User: The target is a putative zinc ribbon domain-containing protein from Bacteria, and the chain used here may be only one domain of it. The binder is a nanobody of 117 residues. Both chains are numbered sequentially from their first residue.
Target sequence: MEERKFCQCCGMPLDKPADAGTEANGSPSADYCRYCYQKGAFTAPDATMDDIIAFNLKFNAENGHPFGPQEEAEKMMRSWFPTLKRWQKA
Starting nanobody: QVQLVESGGGLVQSGDSLRLSCTASGRTASLAVMGWYRQAPGKRRELVADIIFESSTNYADSVKGRFTISRDNTKDTVYLQMNSLKPEDTAVYYCNAEIFFLRTQYWGKGTQVTVSS

Structure prediction before any mutation:
Amino acid sequence: MEERKFCQCCGMPLDKPADAGTEANGSPSADYCRYCYQKGAFTAPDATMDDIIAFNLKFNAENGHPFGPQEEAEKMMRSWFPTLKRWQKA
Amino acid sequence: QVQLVESGGGLVQSGDSLRLSCTASGRTASLAVMGWYRQAPGKRRELVADIIFESSTNYADSVKGRFTISRDNTKDTVYLQMNSLKPEDTAVYYCNAEIFFLRTQYWGKGTQVTVSS
Repeated sequence: MEERKFCQCCGMPLDKPADAGTEANGSPSADYCRYCYQKGAFTAPDATMDDIIAFNLKFNAENGHPFGPQEEAEKMMRSWFPTLKRWQKA
Repeated sequence: QVQLVESGGGLVQSGDSLRLSCTASGRTASLAVMGWYRQAPGKRRELVADIIFESSTNYADSVKGRFTISRDNTKDTVYLQMNSLKPEDTAVYYCNAEIFFLRTQYWGKGTQVTVSS
């Protein structure tokens, strides 16, 4: 059983090969999902961590709270997202 | 629920331009991908172009340099500017959208584009 992996930008689980983004040469990304990373580049290169959290919360509210109540989901992401590769300080 | 309504199709001459529009309504805040597919009679439906959010674009090789996709999220609308149209571009063009994370896809009813020689 492989350890479950998550998109290092938006936190989406990478459960299926089709979930992976693509590197410049077309190979699947090990770190990022297809919504966040295409052809070796972020799809929203200017987005901040706060922007991504806000998008995820809008998704959560609109789709029946698959991440749990809004306050709980926000706290989880604000604690977790700083550890993701895209949002770590250089 | 997301509904997609296409417009802008029609009959044009070879070399002409057309601009297709597709407006999404309903629960649209979660649409990660919007795009265009086309299907000519007797052929499989094929990707023409898609755009992820407002900046990451993909095009079929047969339309690169002639077609441009763009997206205005304030209007929940995706556009396909089709320049230098050829008879082989004749098809029904379908708008497509995909929900982030859930990956649910929605399809428009299509708009006919016919390019005469």
What does the binding site look like?

Model: It mixes aromatic and charged residues from helices and loops. Target residues Met12, Tyr35, Phe55 and Phe59 offer greasy, largely aromatic surface, while Asp19, Arg34, Lys39 and Glu62 supply charge. In the starting design, the nanobody's CDR3 covers much of the aromatic part, with Phe100 and Phe101 side by side in sequence. Glu98 and Arg103 form salt bridges with target Arg34 and Asp19. CDR1 runs along target Glu62, and CDR2 meets Tyr35 and Thr43. Everything said here about structure or binding is a structure prediction model's estimate, presumably a reasonable one, and none of it has been measured.

User: Round 1 is F101R in CDR3, a large aromatic exchanged for a long, positively charged side chain. What happens?

Model: The modelled interface improves, and F101R is carried forward into the current lead. Phe101 touched target Met12, Pro13, Phe59 and Phe67. Arg101 touches the same four, and its backbone gains a hydrogen bond to Tyr35. Probably the long arginine chain can cover greasy neighbours while keeping its charge in contact with water.

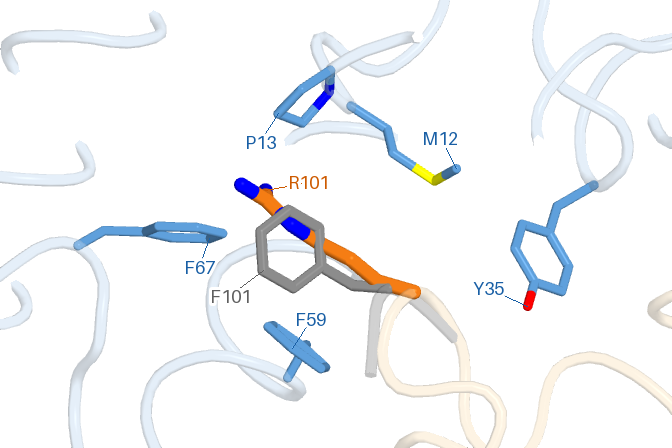
F101R, with the old side chain in gray, the new one in orange and target residues Met12, Pro13, Tyr35, Phe59 and Phe67 in blue. Here and below, any dashes link polar atoms that lie close in one sampled model; the description keeps to bonds found in a majority of the models.

User: Round 2 makes two substitutions in the current lead: S56N in CDR2 and E98F in CDR3. How does the pair do?

Model: The modelled interface deteriorates sharply, so the lead stands. Ser56 touched target Thr43; Glu98 held a salt bridge with Arg34 as well as a hydrogen bond to Tyr35. The model places neither new residue with confidence. Phenylalanine cannot replace a negative charge facing Arg34, which may explain much of the fall, but the pair doesn't separate the two effects.

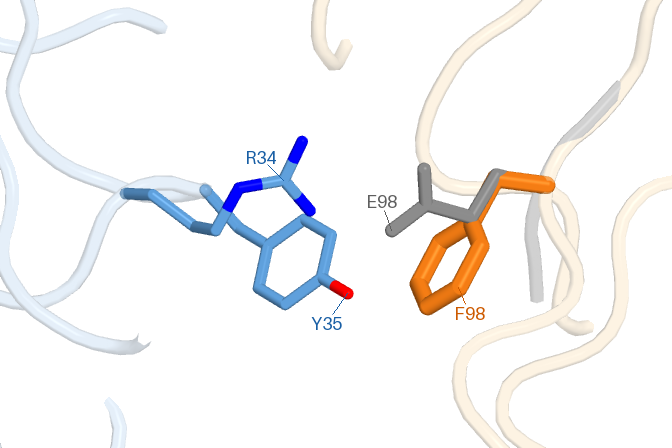
E98F laid onto the earlier design's pose, near target residues Arg34 and Tyr35.

User: Round 3 returns to position 101 with R101M, a flexible but uncharged side chain. Does the interface change?

Model: Yes, it deteriorates in the model, and Arg101 stays. Met101 keeps every direct contact: Met12, Pro13, Phe59 and Phe67 on the target, plus the backbone hydrogen bond to Tyr35. Some contacts elsewhere disappear, including Arg103 against target Arg34. Since the local contacts match, the missing positive charge is a plausible reason, though not a proven one.

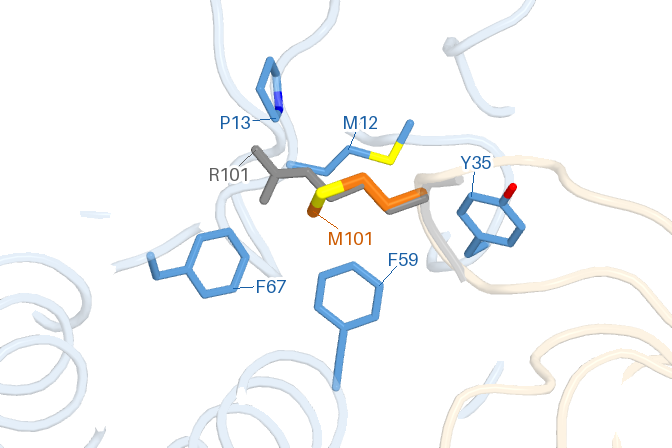
R101M, with target residues Met12, Pro13, Tyr35, Phe59 and Phe67.

User: Round 4 pairs S55A in CDR2 with F100L in CDR3. What does the model say?

Model: A large deterioration; neither substitution is kept. Ser55's side chain made a hydrogen bond to the backbone of target Thr43, something alanine cannot do. Phe100 sat among Cys10, Met12, Tyr35, Phe55 and Phe59, where leucine offers no aromatic ring. Either loss could matter, and with no confident placement for either new residue, the blame can't be divided.

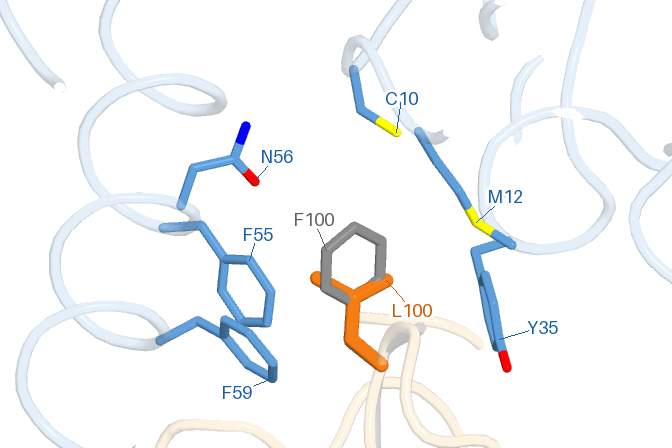
F100L, with target residues Cys10, Met12, Tyr35, Phe55, Asn56 and Phe59.

User: Round 5 is F53L in CDR2, aromatic to aliphatic. Does that shift anything?

Model: The modelled interface holds about level, so the lead keeps Phe53. Phe53 lay against target Tyr35 and Phe55; Leu53 keeps Phe55 but trades Tyr35 for Thr43. Nearby, Ser55 gains a backbone-to-backbone hydrogen bond with Thr43, and Ser56 reaches Gln38. A greasy side chain of either shape seems to serve here.

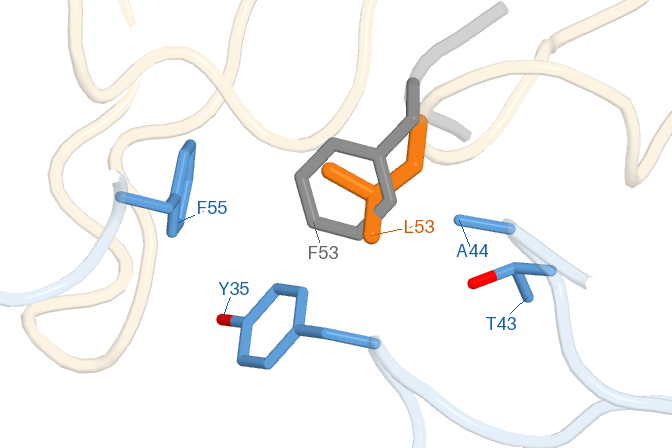
F53L, with target residues Tyr35, Thr43, Ala44 and Phe55.

User: Round 6 enlarges a small CDR1 residue: A32I. What is the result?

Model: The modelled interface deteriorates, and Ala32 remains. On paper the contacts look richer: Ala32 touched only target Tyr35, whereas Ile32 touches Tyr35 and Phe55, and Phe53 picks up Ala44. Arg103, however, no longer rests against Arg34. The contacts don't settle the matter; the added bulk may simply crowd the interface.

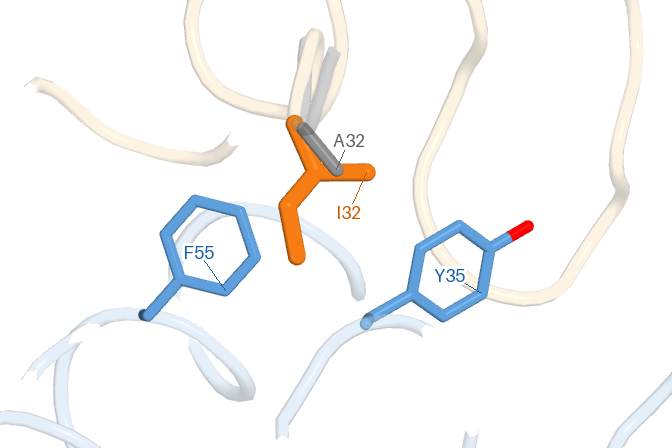
A32I, with target residues Tyr35 and Phe55.

User: Round 7 is F100Y in CDR3, which keeps the ring and adds a hydroxyl. Where does that leave the lead?

Model: It improves the modelled interface, so F100Y joins F101R in the current lead. Tyr100 still lies against target Cys10, Tyr35, Phe55 and Phe59, giving up Met12 but gaining a hydrogen bond to Asn56. The likely benefit is an aromatic ring that can also satisfy a polar neighbour.

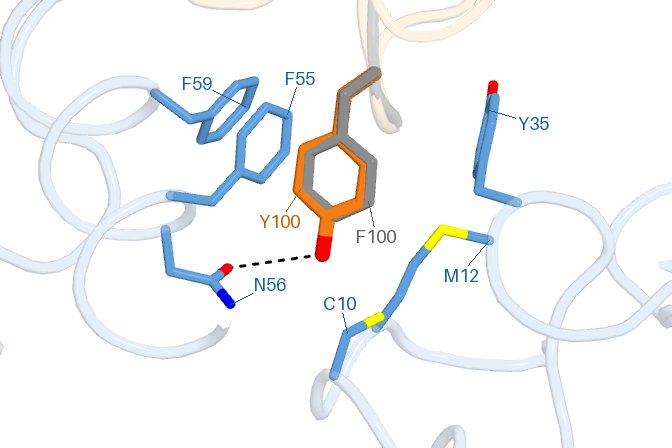
F100Y, with target residues Cys10, Met12, Tyr35, Phe55, Asn56 and Phe59.

User: Round 8 is R103F, near the end of CDR3, charged to aromatic. How does it fare?

Model: Badly: the modelled interface deteriorates by a wide margin, and Arg103 is retained. In the lead, Arg103 forms a salt bridge with target Asp19 and a hydrogen bond to the backbone of Ala18, despite lying close to the like charge of Arg34. Phe103 touches only Tyr35. Losing the positive charge that pairs with Asp19 is the probable cause.

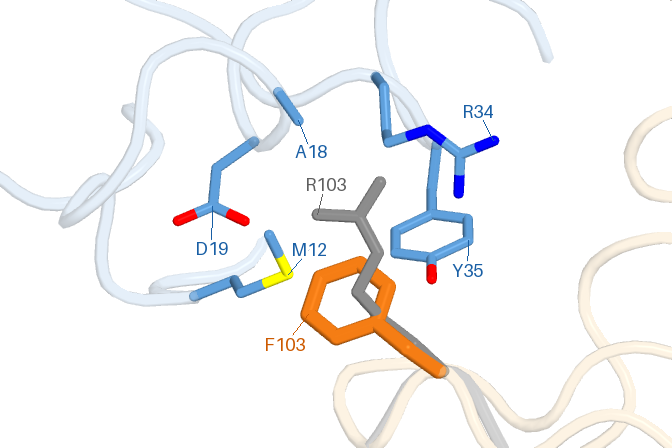
R103F, with target residues Met12, Ala18, Asp19, Arg34 and Tyr35.

User: Round 9 combines A29S in CDR1 with Y100F in CDR3. What comes of it?

Model: A steep deterioration, so both are dropped. Ser29 preserves Ala29's contacts with target Lys58 and Glu62 and even adds a hydrogen bond to Glu62. Phe100 keeps the aromatic contacts but loses the hydrogen bond to Asn56. Y100F alone would merely restore the previous lead, so A29S may contribute to the size of the fall, but its contacts don't show how.

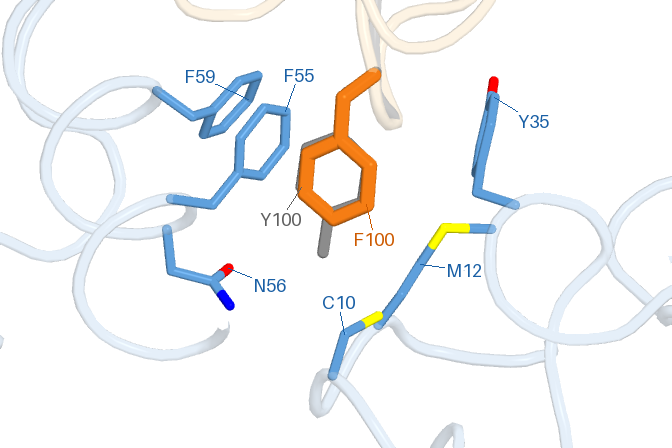
Y100F, with target residues Cys10, Met12, Tyr35, Phe55, Asn56 and Phe59.

User: Round 10 combines S30A in CDR1 with F53N in CDR2. Better, worse or neither?

Model: Neither; the modelled interface is practically unchanged, and the lead is too. Ala30 still touches target Phe59 but gives up Ser30's hydrogen bonds to Glu62 and Asn63. Asn53 exchanges contact with Tyr35 and Phe55 for hydrogen bonds to Thr43 and the backbone of Tyr35. Gains and losses may cancel, though the separate effects remain unknown.

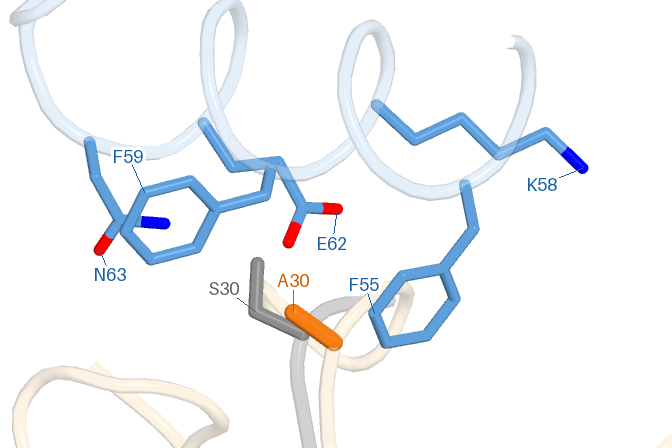
S30A, with target residues Phe55, Lys58, Phe59, Glu62 and Asn63.

User: Round 11 tests E98Y in CDR3 by itself. What does the model predict?

Model: The modelled interface deteriorates greatly, and Glu98 stays. Glu98 has a salt bridge with target Arg34 and a hydrogen bond to Tyr35, while Tyr98 can't be placed with confidence. Tyrosine offers a polar group but no negative charge to pair with Arg34, the likeliest reason for the fall. This time no second substitution clouds the reading.

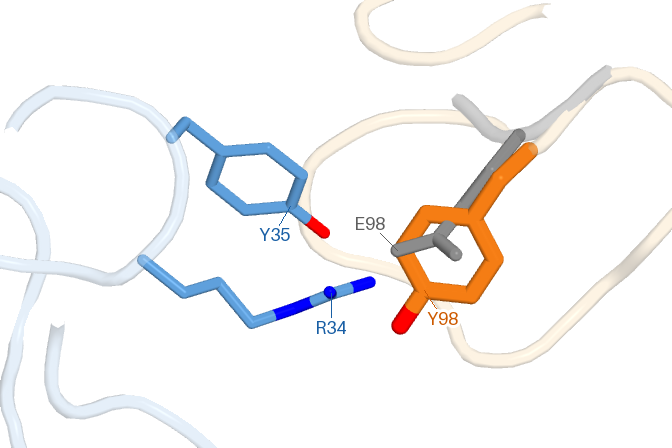
E98Y laid onto the earlier design's pose, near target residues Arg34 and Tyr35.

User: Round 12 is T28I in CDR1, polar to greasy. What follows?

Model: Another severe deterioration in the model; Thr28 is kept. Thr28's backbone hydrogen-bonds to target Glu62, but Ile28 has no steady contact. Its neighbours suffer as well: Arg27 and Ala29 lose their hydrogen bonds to Glu62. New contacts from Ser30 and Leu31 don't make up for this. A bulkier, greasy residue probably suits this polar stretch poorly.

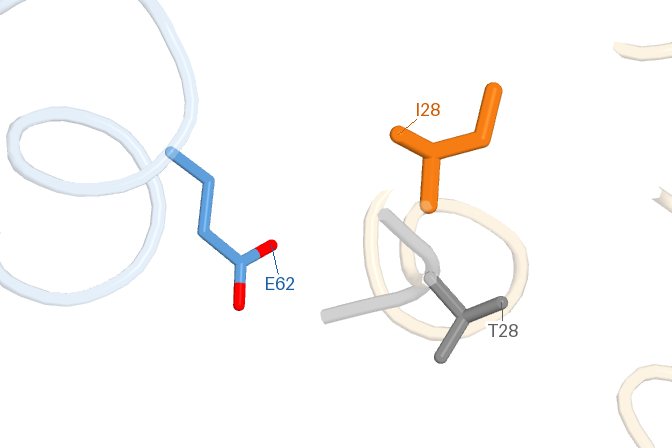
T28I, with target residue Glu62.

User: Round 13 joins A32S in CDR1 to Y100Q in CDR3. Does the pair help or hurt?

Model: It hurts considerably: the modelled interface deteriorates, and the lead is unchanged. Ser32 makes only glancing contact with target Tyr35 and Phe55. Gln100 keeps Tyr35 alone, losing Cys10, Phe55, Phe59 and the hydrogen bond to Asn56. Glutamine is polar but has no aromatic ring, a plausible reason for much of the loss, although A32S was not tested separately.

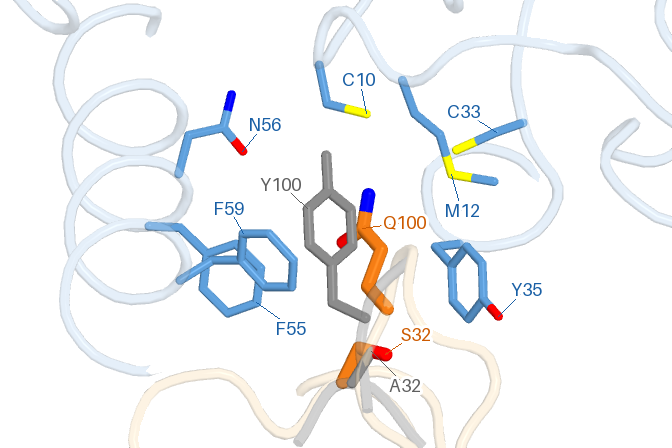
A32S and Y100Q, with target residues Cys10, Met12, Cys33, Tyr35, Phe55, Asn56 and Phe59.

User: Round 14 pairs S30Y in CDR1 with R103M in CDR3. What is the outcome?

Model: The modelled interface deteriorates heavily, so neither is adopted. Ser30 hydrogen-bonds to target Glu62 and Asn63, and Arg103 pairs with Asp19. Neither replacement has a trustworthy position in the model. Methionine cannot supply the charge that meets Asp19, but tyrosine's extra size at position 30 could be equally at fault.

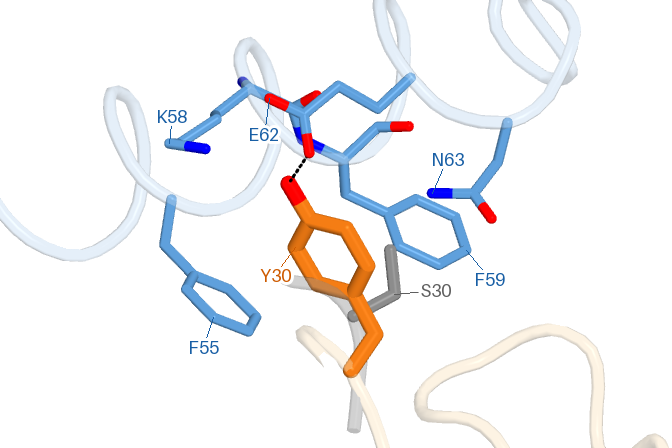
S30Y, with target residues Phe55, Lys58, Phe59, Glu62 and Asn63.

User: Round 15 puts a bulky aromatic at position 103: R103W. How does it compare with the current lead?

Model: The modelled interface deteriorates, though less drastically than with R103F, and Arg103 stays. Trp103 still touches target Ala18 and Arg34 and makes a hydrogen bond to Asp19. What it lacks is arginine's positive charge, and hence the salt bridge. The retained contacts with Ala18 and Asp19 may be why it falls less far than phenylalanine.

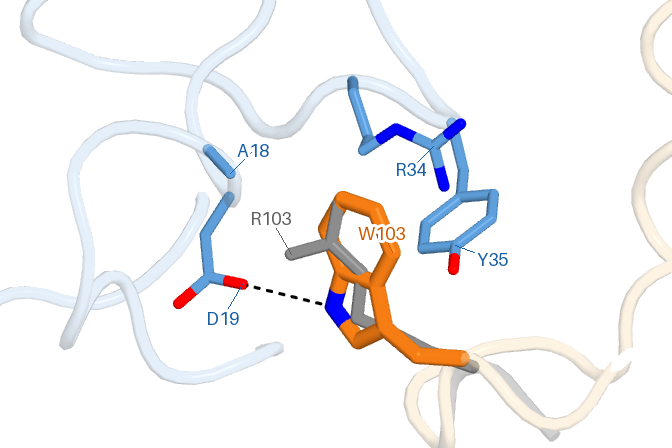
R103W, with target residues Ala18, Asp19, Arg34 and Tyr35.

User: Round 16 combines N58D in CDR2 with I99Y in CDR3. What does the model make of them?

Model: The modelled interface improves, and both substitutions enter the current lead alongside F101R and F100Y. Asn58 had only slight contact with target Lys39; Asp58 forms a salt bridge with it. Ile99 had been loosely placed, whereas Tyr99 lies against Phe59 and Asn63 and hydrogen-bonds to Glu62 and Asn63. Opposite charges and a ring with a hydroxyl both make sense here, but the two weren't separated.

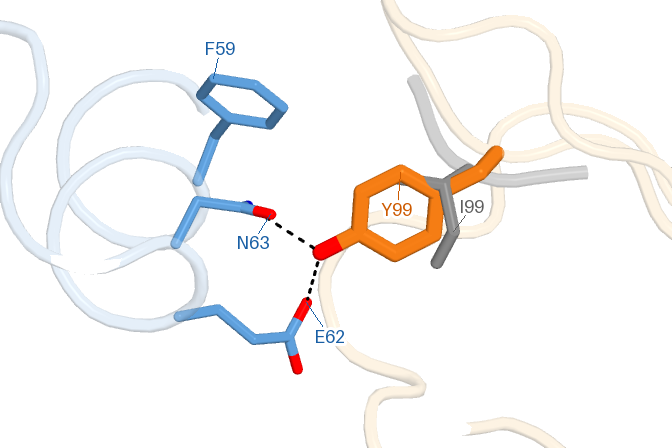
I99Y, with target residues Phe59, Glu62 and Asn63.

User: Round 17 is R101H in CDR3, a shorter side chain carrying a ring. Does it match arginine?

Model: No, the modelled interface deteriorates strongly, and Arg101 holds its place. His101 still touches target Met12, Pro13 and Phe59 but no longer Phe67. Histidine is shorter and usually mostly uncharged near neutral pH, so reduced reach and weaker charge are the likely reasons.

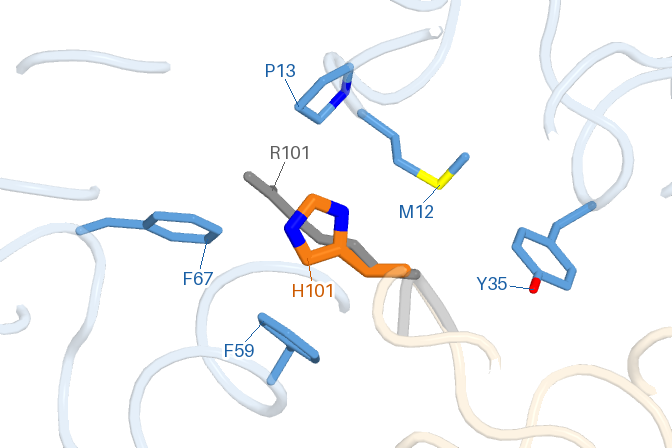
R101H, with target residues Met12, Pro13, Tyr35, Phe59 and Phe67.

User: Round 18 is Y100R in CDR3, aromatic to positively charged. What happens?

Model: The modelled interface deteriorates markedly, and Tyr100 is retained. Tyr100 touches target Cys10, Met12, Tyr35, Phe55 and Phe59 and hydrogen-bonds to Asn56. Arg100 has no reliable placement. Arginine brings charge but no ring to a mostly greasy, aromatic setting, which probably suits it poorly.

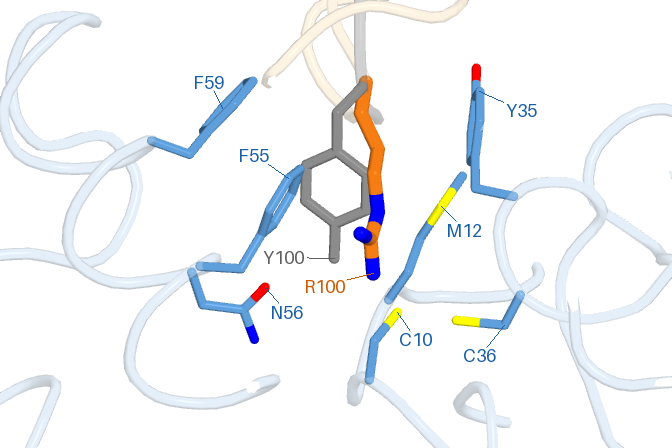
Y100R, with target residues Cys10, Met12, Tyr35, Cys36, Phe55, Asn56 and Phe59.

User: Which design ends up best overall, and what does this target want from a binder?

Model: The best is the lead from round 16, carrying F101R, F100Y, N58D and I99Y. Its modelled interface is improved by a large margin over the starting design.
Final nanobody: QVQLVESGGGLVQSGDSLRLSCTASGRTASLAVMGWYRQAPGKRRELVADIIFESSTDYADSVKGRFTISRDNTKDTVYLQMNSLKPEDTAVYYCNAEYYRLRTQYWGKGTQVTVSS

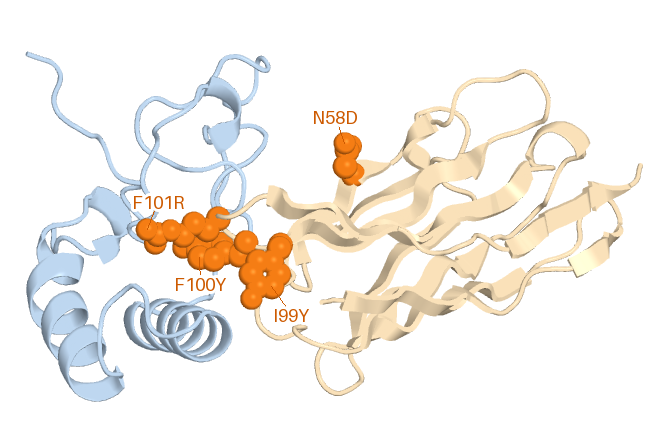
The whole final complex, with the target in pale blue, the binder in pale orange and the side chains that differ from the start as orange spheres.

CDR3 carries most of the interface. At position 100, the predictions favor an aromatic ring with a hydroxyl: tyrosine lies among target Cys10, Met12, Tyr35, Phe55 and Phe59 while reaching Asn56. Phenylalanine is second best, arginine fares badly, and leucine and glutamine appear only in poor pairs. At 101, they favor long, charged arginine over phenylalanine, methionine or histidine.

Charge matters at two more CDR3 positions. Position 98 wants a negative side chain facing target Arg34; tyrosine fails there alone, and phenylalanine in a pair. Position 103 favors arginine over tryptophan and, more strongly, over phenylalanine. Its salt bridge with Asp19 is absent from the final model, however, where Arg103 touches only Ala18, so that explanation remains tentative.

Tyrosine at 99, near Phe59, Glu62 and Asn63, and aspartate at 58, facing Lys39, look favorable, but only as a pair. In CDR1, the predictions favor keeping threonine at 28 rather than isoleucine, and small alanine at 32 rather than isoleucine. Position 53 looks tolerant: leucine changes little, as does asparagine when paired with S30A.

So the predictions favor a ring with a hydroxyl against the aromatic cluster, charges matched to Arg34 and Lys39, and a long arginine beside Met12 and Phe67. They advise against removing Glu98's charge, putting arginine at 100, or adding greasy bulk at 28 or 32.